The target is a helicase associated domain-containing protein from Streptomycetaceae, possibly just one domain of it: MAFRSAVSAPAAAGPEVSHAEKEQRNLATAAQFRAREGHLNVPRKHKETLALPDGTTVEVGLGLFITNSRSHCGDIPAARAARLTELGMRWA

The starting binder is a nanobody: QVQLQESGGGLVQAGGSLRLSCAASGSTISNALMGWYRQAPGKQREFVAISSKSETEYAGSVKGRFTISRDNAKNTVYLQMNSLEPEDTAVYYCNVIFRGGEYWGQGTQVTVSA

Structure prediction before any mutation:
Amino acid sequence: MAFRSAVSAPAAAGPEVSHAEKEQRNLATAAQFRAREGHLNVPRKHKETLALPDGTTVEVGLGLFITNSRSHCGDIPAARAARLTELGMRWA
Amino acid sequence: QVQLQESGGGLVQAGGSLRLSCAASGSTISNALMGWYRQAPGKQREFVAISSKSETEYAGSVKGRFTISRDNAKNTVYLQMNSLEPEDTAVYYCNVIFRGGEYWGQGTQVTVSA
Repeated sequence: MAFRSAVSAPAAAGPEVSHAEKEQRNLATAAQFRAREGHLNVPRKHKETLALPDGTTVEVGLGLFITNSRSHCGDIPAARAARLTELGMRWA
Repeated sequence: QVQLQESGGGLVQAGGSLRLSCAASGSTISNALMGWYRQAPGKQREFVAISSKSETEYAGSVKGRFTISRDNAKNTVYLQMNSLEPEDTAVYYCNVIFRGGEYWGQGTQVTVSA
């Protein structure tokens, strides 16, 4: 994780979403889509709404996440590749 | 087109070791995701191990016992399986993923006796 940053949070700044947290949200929406639809053939422009534990929601660009992961399949994190494959990702 | 040939399966006693090989032909696999999955009778296929160019990942049940490796010069991925347990009994499948293509081997049986 890049360290920038415990040193001084700006006053009034909203919460930042780390790379790791963004990754977890992406994977959560992939699992949610698969559970609902039975597949991961996600349209490129699709955005998936994810409910957070505090009752709020975020919109995740799941279509782009899937498309980018397929396009860079040799270079994405191995844990992502494994999880998407378990979820039925079509890599072709 | 890419073809995959698995080998190295067989019968082994608990505590033993096997090394599976998956040789690819028809294309160079240097940028591929390469992995191993397994399916026991009556169960869903499950993830075992995967290798990208720079990283590996393992299922929790095999971490520390199994090692995935690749030899790009031979277009081959390996799965070294140590400390085998009866629960490891399954058909093991090699999986190779390129941009625009996904290939699976026919599977090789691994049987671990108590």

The site spans a target loop from Cys73 to Pro77, a helix carrying Ala78, Ala79, Ala81, Ala82, Thr85 and Glu86, and the terminal Trp91 and Ala92. The nanobody meets the helix with its framework and CDR2, and reaches Cys73 and Trp91 with CDR1 and CDR3. Its residues are numbered sequentially, not by an antibody scheme.

Each design alters the template, meaning the best nanobody so far. All structures and outcomes here are computed predictions about the interface, not measurements.

## Design 1: p.Ser52Ala

Ser52, in the binder's CDR2, has no steady contact with the target. Replacing it with alanine leaves the score essentially level, and the template stays. Ala52 just brushes the target's Ala78, and the lost hydroxyl seems to matter little here.

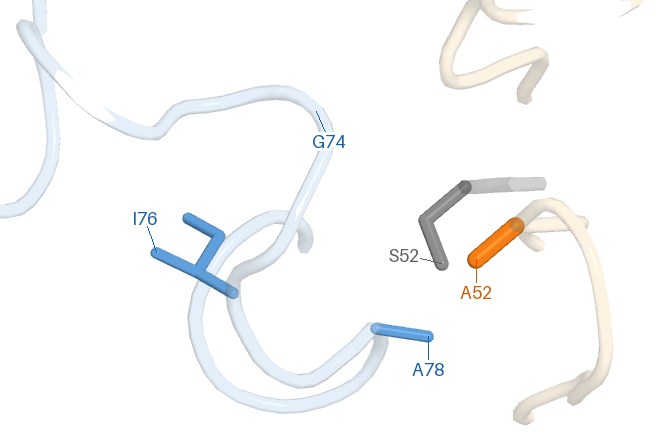
p.Ser52Ala near target Gly74, Ile76 and Ala78, with the old side chain gray, the new one orange and target residues blue. Here and below, any dashes link polar atoms that lie close in one sampled model; the description keeps to bonds found in a majority of the models.

## Design 2: p.Ile50Trp and p.Gly100Val

Ile50 in CDR2 rests on the target's Ala78 and Ala82, while Gly100 in CDR3 grazes its Trp91 and Ala92. Enlarging both is predicted to impair binding severely, and neither is kept. No reliable pose emerges. Tryptophan could crowd the helix, or valine could restrict the loop, but the two effects cannot be separated.

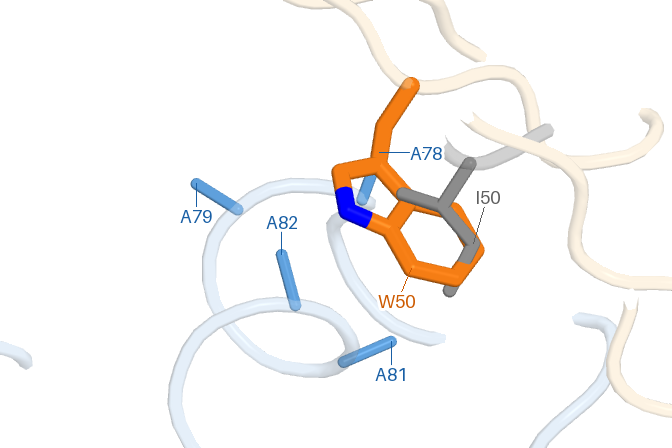
p.Ile50Trp beside target Ala78, Ala79, Ala81 and Ala82.

## Design 3: p.Gly101Asn

Gly101 in CDR3 makes only glancing contact with the target's Ala92. The asparagine version is inferior by the score and is set aside. Its placement on the target is uncertain, so contacts offer no explanation.

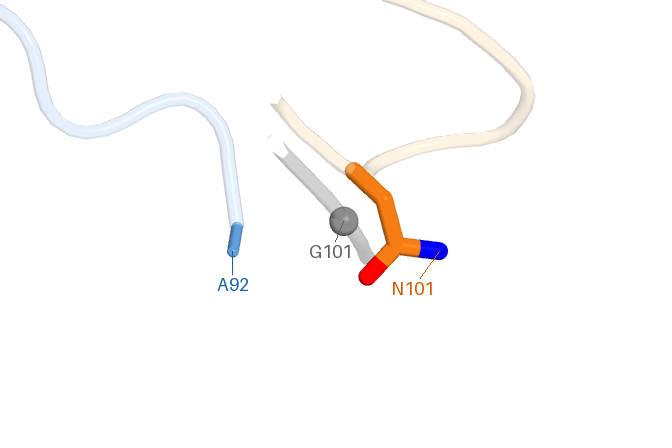
p.Gly101Asn near target Ala92.

## Design 4: p.Thr56Ala and p.Phe98Leu

Thr56 in CDR2 has no consistent target contact, and Phe98 in CDR3 only skims the target's Cys73. With both side chains trimmed, the modelled interface improves, and this becomes the template.

Ala56 lightly touches the target's Ala78, and Leu98 still skims Cys73. The larger changes lie elsewhere: binder Lys53 now meets target Gly74 and Asp75, and binder Glu55 meets Pro77, while binder Phe47 leaves Glu86. CDR2 may be settling closer to the target loop, though neither substitution can be credited alone.

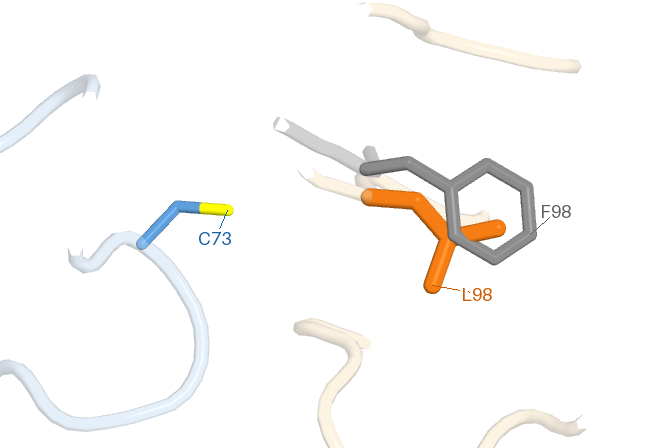
p.Phe98Leu near target Cys73.

## Design 5: p.Ser52Thr

In the new template, binder Ser52 sits at the edge of contact with target Gly74, Ile76 and Ala78. Threonine makes the modelled interaction stronger and is carried forward.

Thr52 packs against Gly74 and Ala78, suggesting that its extra methyl group fills a small gap between loop and helix. Nearby, binder Glu57 gains contact with target Ala82, while binder Ile50 loses its packing on Ala78 and Glu55 its packing on Pro77 and Ala78.

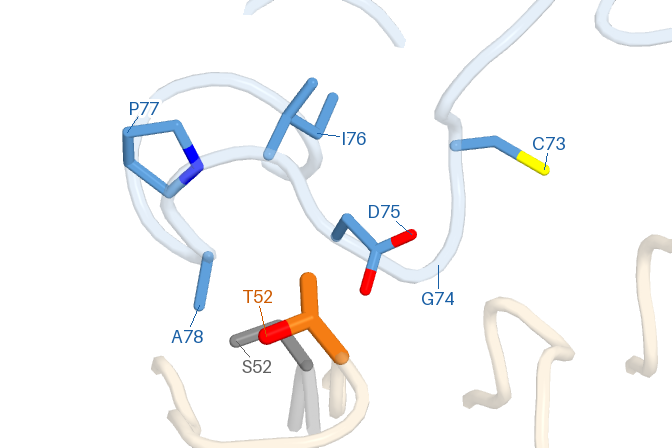
p.Ser52Thr against the target stretch from Cys73 to Ala78.

## Design 6: p.Leu33Tyr and p.Ile97Asp

Leu33 in CDR1 lies against target Cys73, Ala81 and Trp91, and Ile97 in CDR3 shares Trp91. The modelled interface deteriorates sharply with this pair, so the template stands. There is no dependable pose. A bulky ring and a negative charge could each disturb this nonpolar cluster.

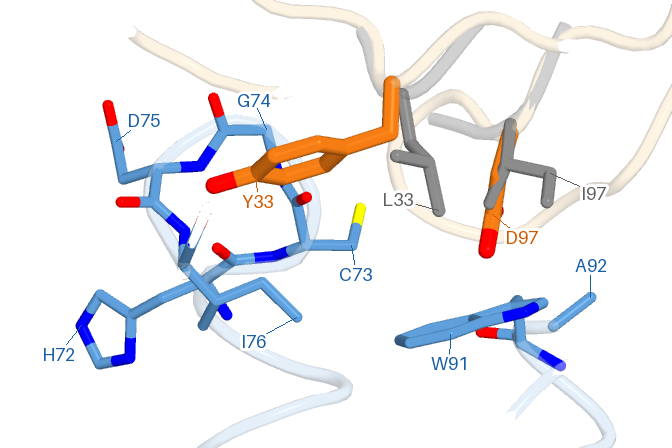
p.Leu33Tyr and p.Ile97Asp laid onto the template's pose, near target His72 to Ile76, Trp91 and Ala92.

## Design 7: p.Ala56Ile and p.Glu57Asn

In CDR2, Ala56 grazes the target's Ala78, and Glu57 lies across its Ala78, Ala79 and Ala82. This design is far inferior by the score and is dropped.

Ile56 adds no contact, and Asn57 no longer reaches Ala82. Binder Lys53 loses its packing on target Gly74, although binder Ile50 gains Ala78 and Ile97 gains Cys73. These mixed shifts do not readily explain so large a fall.

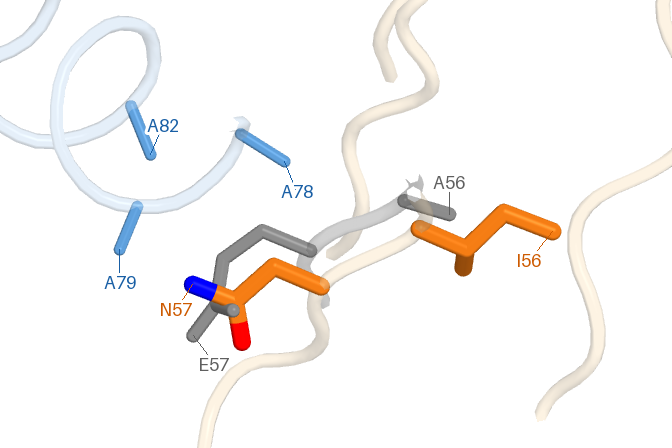
p.Ala56Ile and p.Glu57Asn near target Ala78, Ala79 and Ala82.

## Design 8: p.Gly101Arg

Binder Gly101, still just brushing target Ala92, becomes arginine. The substitution is predicted to improve binding and joins the template.

Arg101 itself hardly touches Ala92. Elsewhere, binder Phe47 gains target Thr85 and Glu86, and Glu55 regains Ala78, while binder Leu33 loses Ala81. The benefit may be indirect or electrostatic. Asparagine scored lower here on an earlier template, so simply replacing glycine is unlikely to be the reason.

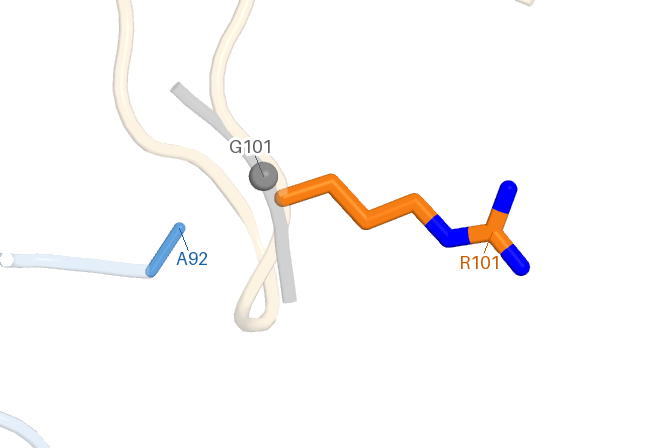
p.Gly101Arg near target Ala92.

## Design 9: p.Glu57Ser

Binder Glu57 spans target Ala78, Ala79 and Ala82. Shortening it to serine makes no appreciable difference to the score, and glutamate stays. Ser57 reaches only Ala78, which suggests that neither the other two contacts nor the charge is essential.

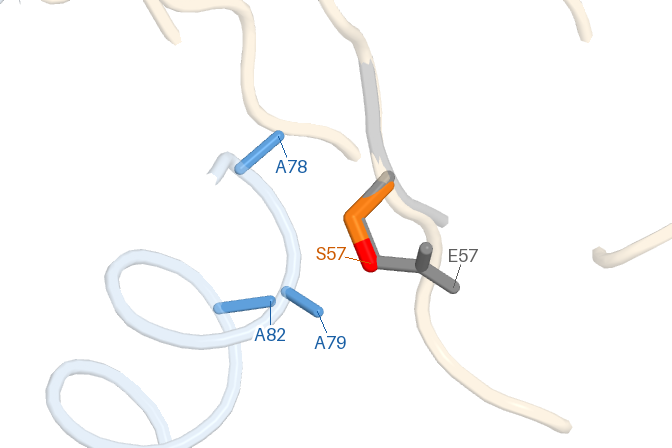
p.Glu57Ser beside target Ala78, Ala79 and Ala82.

## Design 10: p.Ile97Leu

Binder Ile97 now bridges target Cys73 and Trp91. With its isomer leucine, the modelled interaction gets much weaker, so isoleucine remains.

Leu97 keeps Trp91 but loses Cys73. Binder Thr52 also slips off target Ile76, while Leu33 regains Ala81. Both isomers are hydrophobic, so shape probably matters: isoleucine branches closer to the backbone.

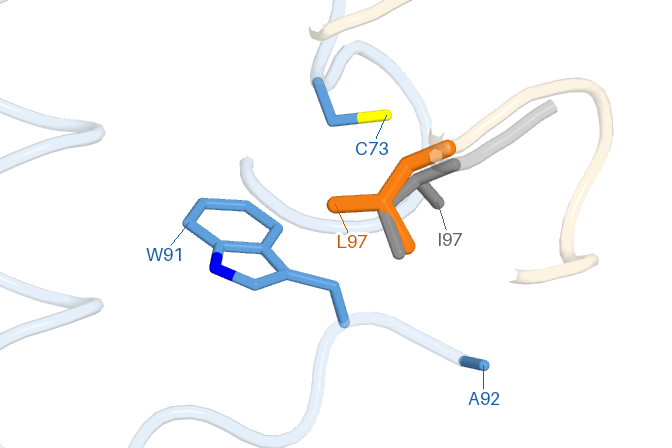
p.Ile97Leu near target Cys73, Trp91 and Ala92.

## Design 11: p.Thr52Met

Binder Thr52 nestles among target Gly74, Ile76 and Ala78. Methionine is predicted to impair binding greatly and is discarded. The complex has no convincing pose, plausibly because a space that accepts alanine, serine and threonine cannot hold such a long side chain.

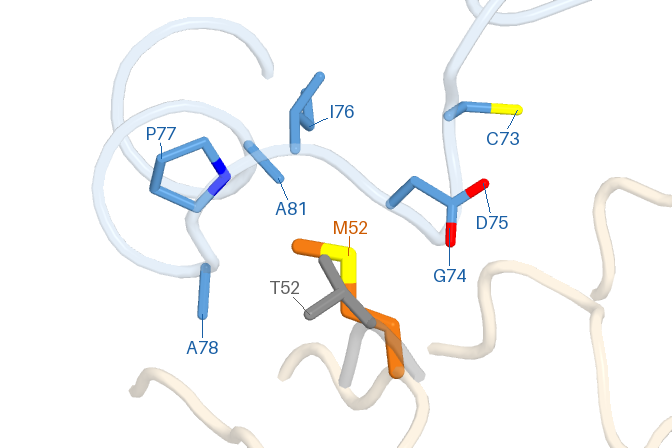
p.Thr52Met beside target Cys73 to Ala78 and Ala81.

## Design 12: p.Ile97Tyr

Tyrosine replaces binder Ile97, which touches target Cys73 and Trp91. The modelled interface deteriorates markedly, leaving the template unchanged. Like leucine, Tyr97 holds Trp91 but not Cys73. An aromatic partner for the tryptophan apparently cannot make up for isoleucine's fit.

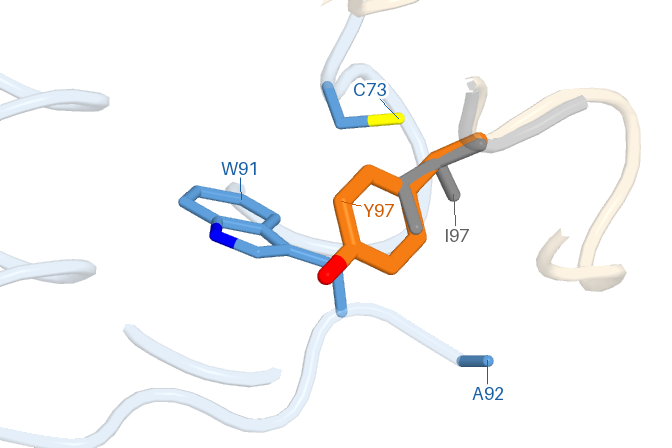
p.Ile97Tyr near target Cys73, Trp91 and Ala92.

## Design 13: p.Ile50Val and p.Ile97Lys

Binder Ile50 now sits on target Ala81 and Ala82, and Ile97 on Cys73 and Trp91. By the score, the double substitution is greatly inferior, and it goes no further.

Val50 retains only Ala82, and Lys97 only Trp91. Binder Phe47 loses target Thr85 and Glu86, and Thr52 loses Ile76, though Leu33 gains Ala81. Given the other results at position 97, lysine could account for the fall, leaving valine's effect unknown.

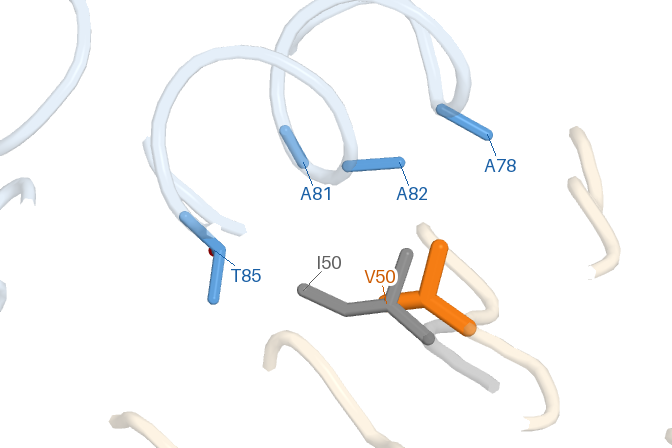
p.Ile50Val beside target Ala78, Ala81, Ala82 and Thr85.

## Design 14: p.Ala32Ser and p.Thr52Ser

Ala32 in CDR1 skims the target's Gly74, and binder Thr52 packs against Gly74, Ile76 and Ala78. Two serines make the modelled interaction far weaker, and neither is adopted.

Ser32 still skims Gly74. Ser52 keeps Gly74 but trades its other packing for hydrogen bonds to the backbone of Ile76 and Ala78, and binder Glu55 loses its packing on Ala78. As in design 5, threonine's methyl seems valuable, although Ser32 may also contribute to the fall.

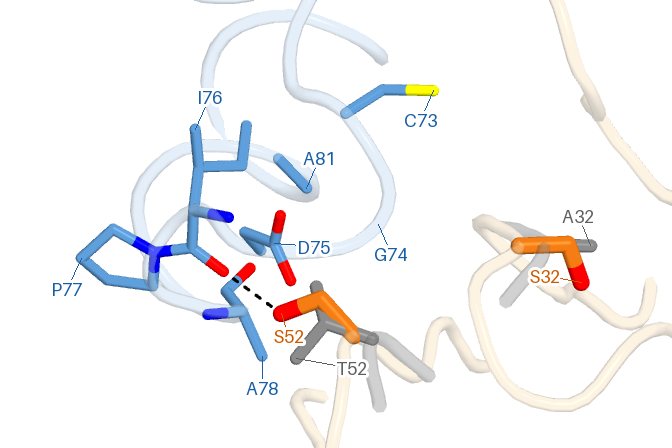
p.Ala32Ser and p.Thr52Ser near target Cys73 to Ala78 and Ala81.

## Design 15: p.Ala32Asn and p.Glu57Asp

Binder Ala32 lightly touches target Gly74, while Glu57 covers Ala78, Ala79 and Ala82. Together these substitutions are predicted to improve binding, and both enter the template. Asn32 and Asp57 touch the same residues as their predecessors, so the contacts explain neither the gain nor which substitution supplies it.

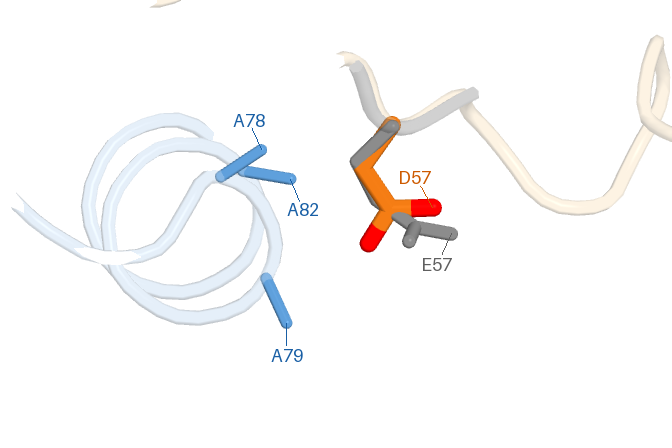
p.Glu57Asp beside target Ala78, Ala79 and Ala82.

## Design 16: p.Leu33Ile

Binder Leu33 packs against target Cys73 and Trp91. With isoleucine, the modelled interface deteriorates badly, so leucine stays. No trustworthy pose is found. Branching near the backbone, which appears to suit position 97, may fit poorly here.

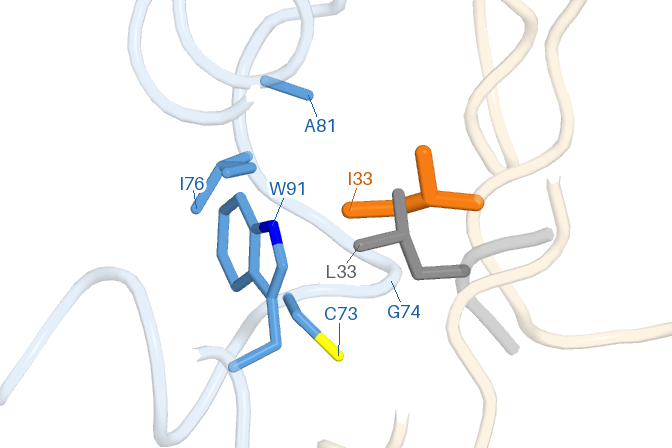
p.Leu33Ile near target Cys73, Gly74, Ile76, Ala81 and Trp91.

## What this target wants

Design 15 is the best overall, far superior to the start by the score and with a confidently predicted interface. It carries p.Ala32Asn, p.Ser52Thr, p.Thr56Ala, p.Glu57Asp, p.Phe98Leu and p.Gly101Arg.

Its sequence is: QVQLQESGGGLVQAGGSLRLSCAASGSTISNNLMGWYRQAPGKQREFVAISTKSEADYAGSVKGRFTISRDNAKNTVYLQMNSLEPEDTAVYYCNVILRGREYWGQGTQVTVSA

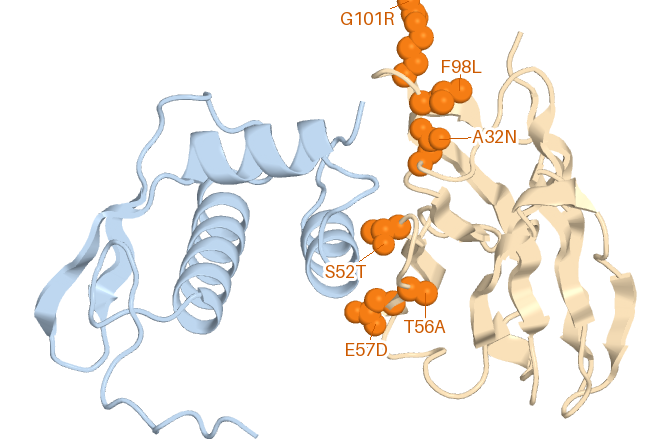
The final complex, with the target pale blue, the binder pale orange and side chains that differ from the start as orange spheres.

The predictions favor closely fitted nonpolar side chains on the target's Cys73 and Trp91: leucine at binder position 33 and isoleucine at 97. At position 52 they favor threonine, small enough to fit against target Gly74, Ile76 and Ala78.

Along the target helix, binder Tyr37, Phe47 and Ile50 together cover Ala81, Ala82, Thr85 and Glu86. Binder Lys53 forms a salt bridge with target Asp75 and a backbone hydrogen bond with Gly74, while binder Glu55 hydrogen-bonds to the backbone of Ala78. Of these five binder residues, only Ile50 is ever varied, and never alone.

The edges allow more freedom. Binder position 57 tolerates serine, glutamate or aspartate, and arginine is favored at 101. Asn32, Ala56, Asp57 and Leu98 are supported only as members of pairs. The predictions argue against a long side chain at 52, against bulk or charge in the nonpolar cluster, and against assuming that leucine and isoleucine are interchangeable.